# Nanobody variants against a plant HMA domain

The target is an HMA (heavy-metal-associated) domain-containing protein from the flowering-plant group Pentapetalae, possibly a single domain of it. The binder is a 125-residue nanobody. All structures here are modeled and all effects on binding are predicted, with nothing measured.

Target sequence: MKQKIVMEVSMNSEKCRLKAMKIALVTGVTSVAIEGADRSKVVVIGDGVDSANLAKSLRKKFCCANIETVQSLG

Starting nanobody: QVQLVESGGGSVQAGGSLRLSCAASGSTFLFPSHGWFRQAPGKEREGVAALGKVGGNRYYADSVKGRFTVSLDNAKNTVYLQMNSLKPEDTALYYCAASNVFRVPNINESQFAYWGQGTQVTVSA

Numbering runs sequentially along each chain and follows no antibody scheme. The target site comprises helix residues Glu14, Leu18, Met21 and Lys22, strand residues Thr30, Ser31, Val32 and Ala33, and loop residues Leu25, Val29 and Arg39. The binder's CDR1 and CDR2 loops face mainly the helix, while CDR3 pairs with the strand through backbone hydrogen bonds.

Each variant is built on and compared with the reference, the best design so far.

## CDR1 at the target helix

Variant p.Leu30Ser, modeled against the target, gives a predicted loss in affinity. Binder Leu30 lies against target Glu14, Lys15 and Leu18 and makes a backbone hydrogen bond to Glu14. With serine, the nanobody cannot be placed reliably, so its contacts are unknown. A small polar side chain probably cannot replace leucine's nonpolar surface.

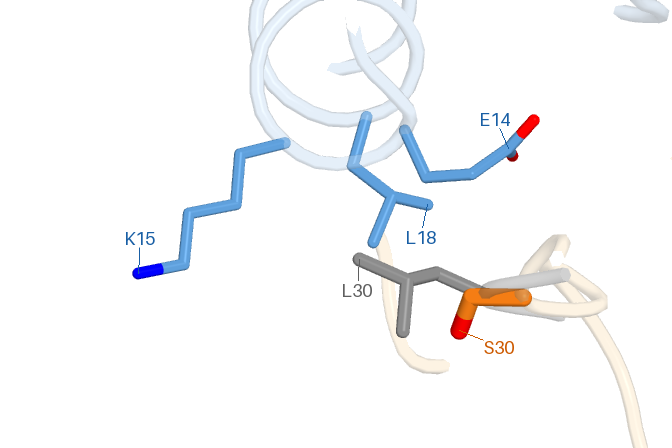
Mutation p.Leu30Ser, with the old side chain in gray, the new one in orange, and target Glu14, Lys15 and Leu18 in blue. In every panel, a dashed line is a polar contact in that particular model; the text follows the consensus of the predictions, so the two can differ.

Following p.Leu30Met, the complex shows essentially unchanged predicted binding. Methionine keeps the hydrogen bond and the contacts with target Glu14 and Lys15. It gives up target Leu18, against which binder Lys53 now settles. Another long nonpolar side chain seems an adequate substitute, and the starting design remains the reference.

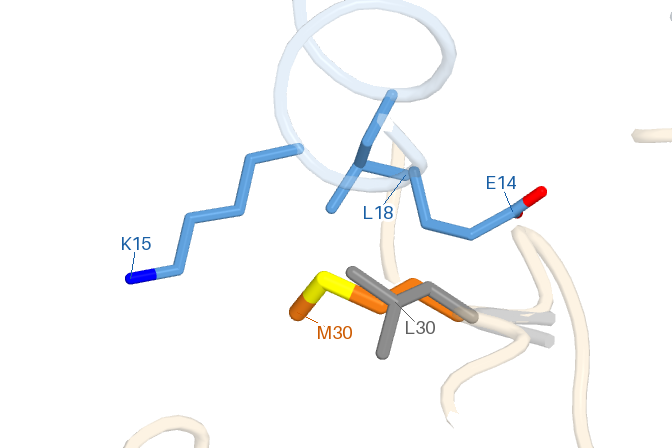
Mutation p.Leu30Met beside target Glu14, Lys15 and Leu18.

## CDR3 and its neighboring loops

Against the reference, the variant combining p.Leu30Met, p.Lys53Arg, p.Ser99Asp and p.Phe102Trp wins on predicted affinity. In CDR3, Phe102 touches target Leu25 and shares a backbone hydrogen bond with target Val32. Tryptophan keeps both and spreads its larger ring across target Thr30, Ser31 and Val32.

In CDR2, Arg53 rests on target Leu18, which lysine only grazes, and binder Val54 joins it there. Binder Met30 retains only the Leu18 contact, Asp99 makes no lasting contact, like the serine it replaces, and Val104 loses its backbone hydrogen bond to target Thr30. The broader ring plausibly helps, but this variant cannot apportion credit. All four mutations carry forward.

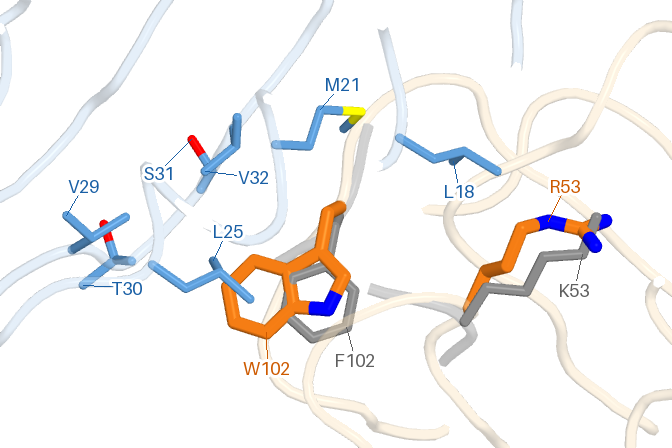
Mutations p.Phe102Trp and p.Lys53Arg with target Leu18, Met21, Leu25 and Val29 through Val32.

Variant p.Phe112Tyr brings a predicted gain in affinity. Neither ring at this CDR3 position engages the target consistently, and binder Val54 loses its contact with target Leu18. The contacts do not explain the gain. Tyr112 joins the reference.

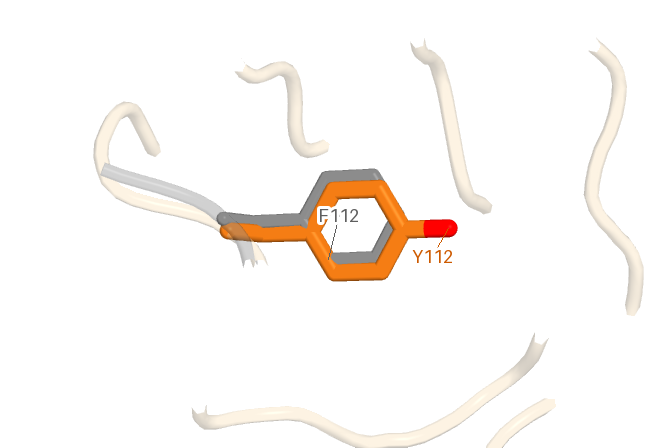
Mutation p.Phe112Tyr, with no target residue near enough to draw.

Following p.Trp102Tyr, the complex shows severely impaired predicted binding. Tyrosine preserves the target Leu25 contact and the backbone bond to target Val32, but loses the packing along target Thr30 to Val32. Binder Val54 regains target Leu18 without making up the difference. This suggests that tryptophan's coverage of the strand matters beyond backbone pairing, and Trp102 stays.

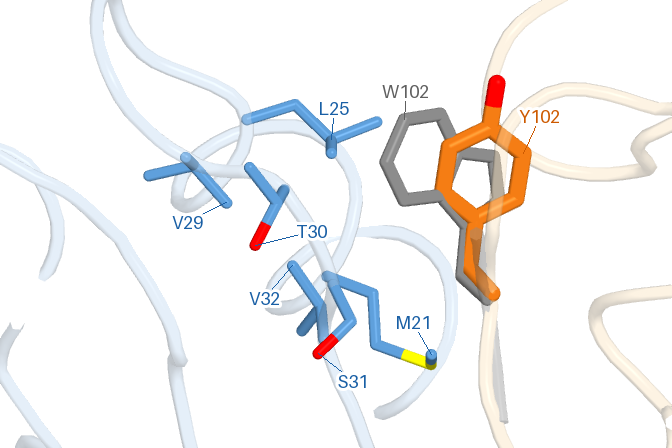
Mutation p.Trp102Tyr with target Met21, Leu25 and Val29 through Val32.

## Around target Met21 and the strand

Against the reference, p.Pro32Val wins on predicted affinity by a wide margin. Both proline and valine at this CDR1 position sit against target Met21, while binder Val104 gains packing with target Thr30. Valine may fit the methionine better, or freeing the backbone from proline's ring may let the loops seat more favorably. Binder Val32 carries forward.

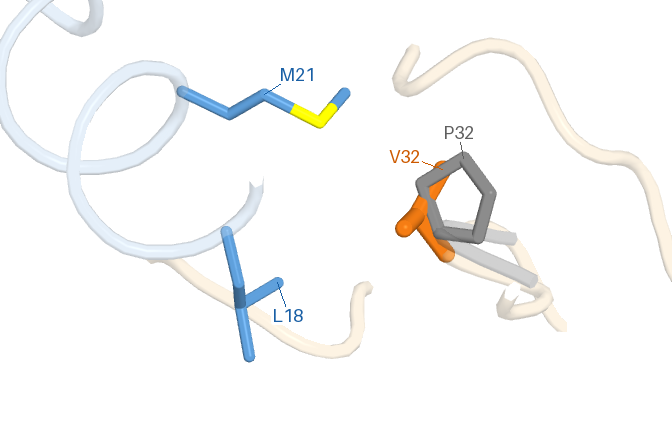
Mutation p.Pro32Val beside target Leu18 and Met21.

Variant p.Trp102Phe gives a large predicted loss in affinity. The original ring still reaches target Leu25 and the backbone bond holds, but packing along target Thr30 to Val32 disappears, as does that of binder Val104 against target Thr30. This reversion isolates position 102 and supports a role for tryptophan in the earlier combined gain. Since phenylalanine also falls short, tyrosine's problem is probably ring size more than its hydroxyl.

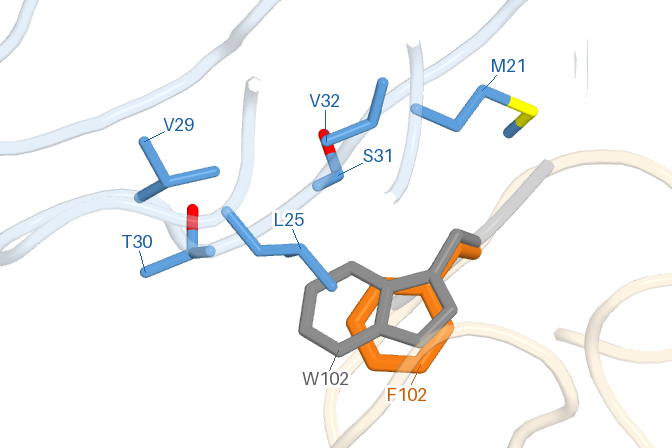
Mutation p.Trp102Phe with target Met21, Leu25 and Val29 through Val32.

Following p.Thr28Lys, p.Phe29Gln, p.Trp102Tyr and p.Val104Asn together, predicted binding is greatly impaired. In CDR1, Thr28 and Phe29 brush target Glu14, with Phe29 also near target Arg39, and neither replacement holds a contact. Binder Tyr102 again loses the strand packing. Binder Asn104 only skims target Thr30, where valine supplies both packing and a backbone bond. Tyrosine could account for the loss by itself, so the other effects remain unresolved.

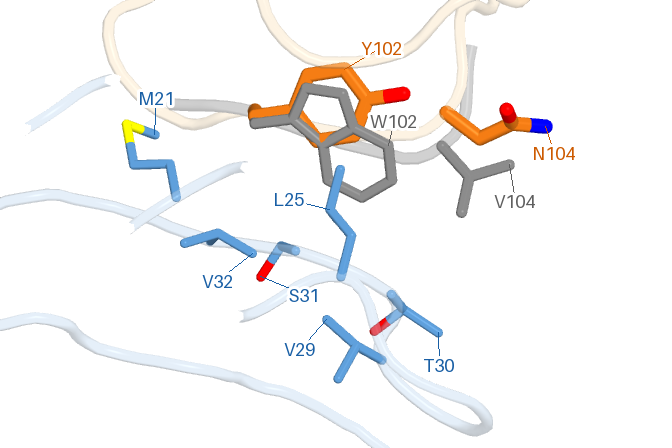
Mutations p.Trp102Tyr and p.Val104Asn with target Met21, Leu25 and Val29 through Val32.

Against the reference, the combination of p.Thr28Asn, p.Met30Arg, p.Gly55Ile and p.Trp102Ser loses heavily on predicted affinity. No trustworthy arrangement of the complex emerges. In the reference, binder Met30 covers target Leu18 and Trp102 covers target Leu25 and the strand, while Thr28 and Gly55 are peripheral. Making both nonpolar contact residues polar is a likely cause, though no mutation is isolated. The reference stands.

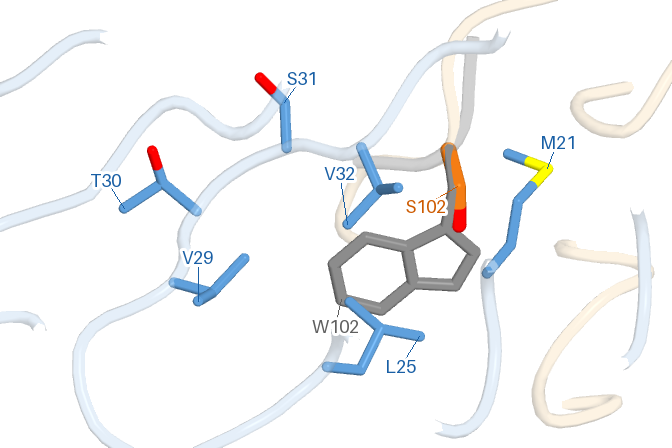
Mutation p.Trp102Ser with target Met21, Leu25 and Val29 through Val32.

## The loops around target Leu18 and Leu25

Variant p.Phe31Leu yields a predicted gain in affinity. This CDR1 residue has no persistent target contact before or after, so the contacts offer no explanation. It lies between binder Met30 and Val32, and might influence how they are presented to the helix. Leu31 enters the reference.

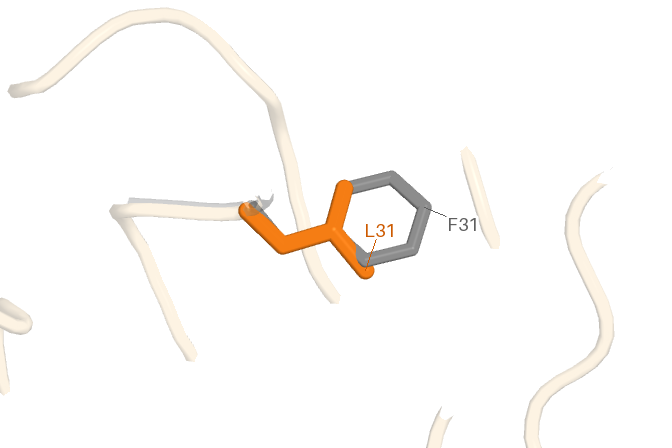
Mutation p.Phe31Leu, with no target residue close enough to show.

Following p.Gly55Asp, the complex shows sharply impaired predicted binding. Both residues at this CDR2 position only graze target Leu25, but neighboring binder Val54 shifts from target Leu18 to Met21. A charge beside a nonpolar leucine may be costly, or the loop may need a backbone shape that glycine adopts more easily. Gly55 stays.

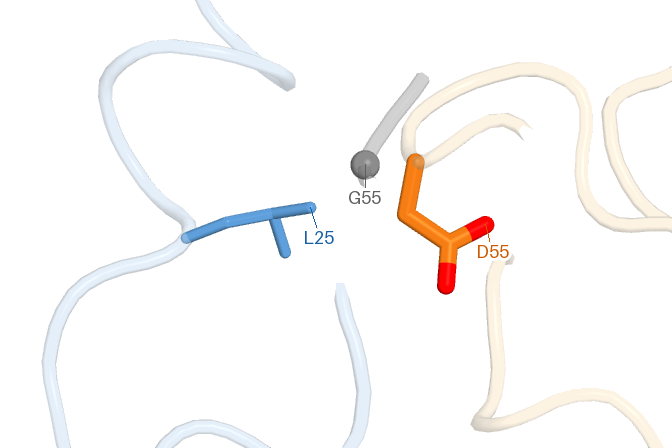
Mutation p.Gly55Asp beside target Leu25.

Against the current reference, p.Trp102Tyr loses by a wide margin on predicted affinity. As before, the target Leu25 contact and the backbone bond survive while the strand packing goes. The improvements in CDR1 apparently do not relieve the need for tryptophan.

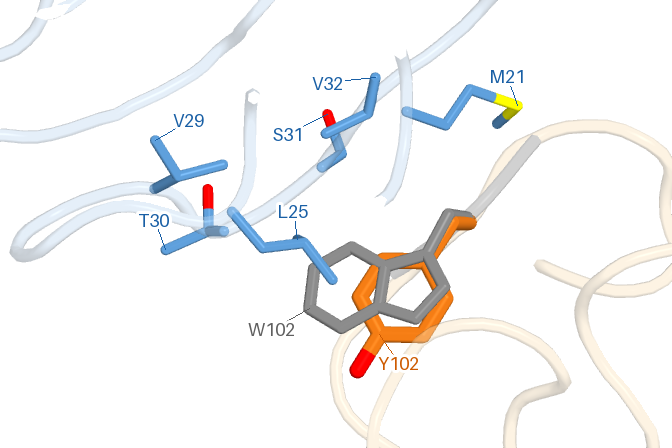
Mutation p.Trp102Tyr near target Met21, Leu25 and Val29 through Val32.

Variant p.Val32Leu produces a predicted loss in affinity. Although longer than valine, leucine fails to maintain contact with target Met21. Binder Met30 also loses the packing it has with target Glu14 in this reference, and binder Arg53 and Val54 both come away from target Leu18. The extra bulk may disturb how CDR1 and CDR2 sit on the helix, and valine is retained.

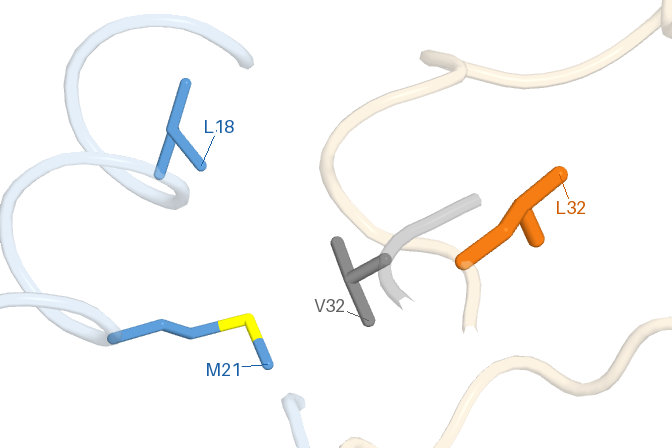
Mutation p.Val32Leu beside target Leu18 and Met21.

## The CDR1 rim and the target strand

Following p.Thr28Asp, p.Gly55Leu, p.Trp102Tyr and p.Gln111Asn together, predicted binding is strongly impaired. Binder Leu55 gains packing against target Lys22 and Leu25, Asp28 loses threonine's light touch on target Glu14, and position 111 in CDR3 stays unengaged. Binder Tyr102 gives up the strand packing, and Val104 loses its backbone bond to target Thr30. On the helix, binder Met30 no longer lies against target Glu14, and Val54 trades target Leu18 for Met21. The new leucine contacts do not rescue this tyrosine-bearing variant, and their own value is unknown.

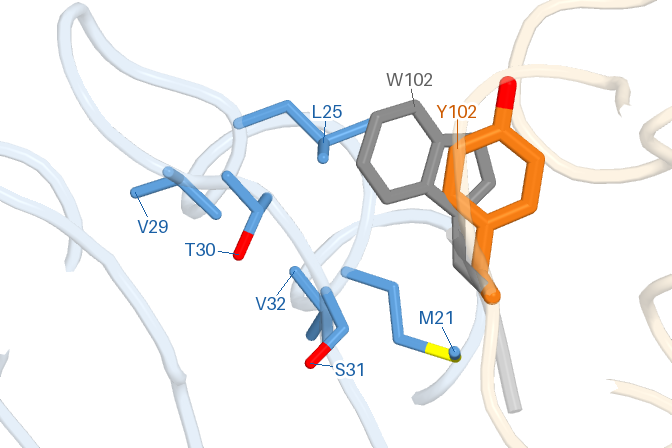
Mutation p.Trp102Tyr among target Met21, Leu25 and Val29 through Val32.

Against the reference, p.Thr28His roughly ties on predicted affinity. Histidine, like threonine, makes only glancing contact with target Glu14, which suggests that this rim position contributes little with either side chain. The reference keeps Thr28.

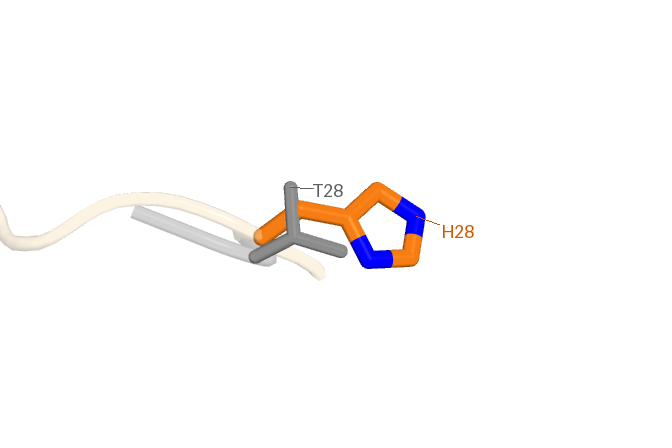
Mutation p.Thr28His, with no target residue near enough to draw.

Variant p.Val101Ile shows no appreciable change in predicted affinity. Both branched side chains at this CDR3 position rest on target Ala33, while binder Met30 loses its packing with target Glu14. The added carbon finds no new partner, and Val101 stays.

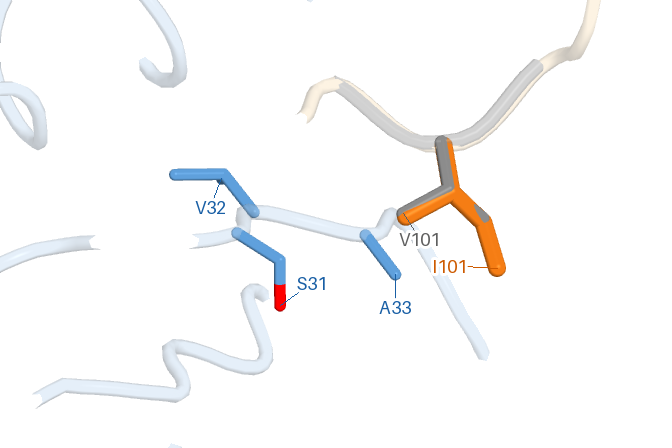
Mutation p.Val101Ile beside target Ser31, Val32 and Ala33.

## The whole interface

The best design overall carries p.Leu30Met, p.Phe31Leu, p.Pro32Val, p.Lys53Arg, p.Ser99Asp, p.Phe102Trp and p.Phe112Tyr. Its predicted binding is far better than that of the starting nanobody, and its interface is modeled with confidence.

Final nanobody: QVQLVESGGGSVQAGGSLRLSCAASGSTFMLVSHGWFRQAPGKEREGVAALGRVGGNRYYADSVKGRFTVSLDNAKNTVYLQMNSLKPEDTALYYCAADNVWRVPNINESQYAYWGQGTQVTVSA

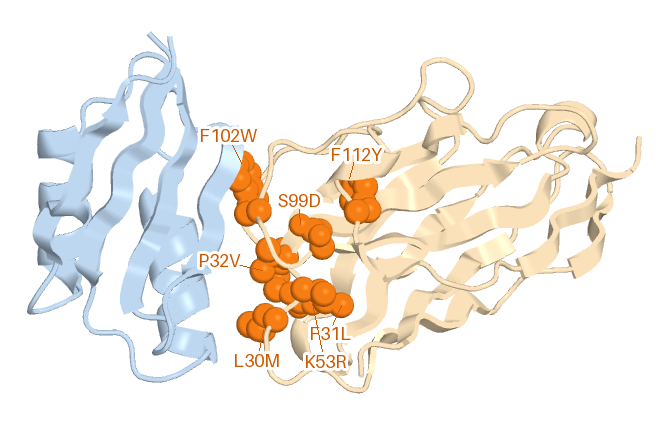
The final complex, with the target in pale blue, the binder in pale orange, and side chains that differ from the start as orange spheres.

Along the target strand, the predictions favor a CDR3 that combines backbone pairing with broad nonpolar coverage. Tryptophan at binder position 102 is the clearest preference, spanning target Leu25 and Thr30 to Val32. Beside it, valine or isoleucine at 101 covers target Ala33, and binder Val104 pairs with target Thr30.

On the helix, they favor a compact valine at binder position 32 against target Met21, and a long nonpolar residue, leucine or methionine, at 30. Binder Arg53 and Val54 complete the patch around target Leu18, although neither is tested alone. Binder Leu31 and Tyr112 are favored without stable target contacts.

The predictions argue against smaller rings at binder position 102, proline or leucine at 32, serine at 30, and aspartate in place of Gly55.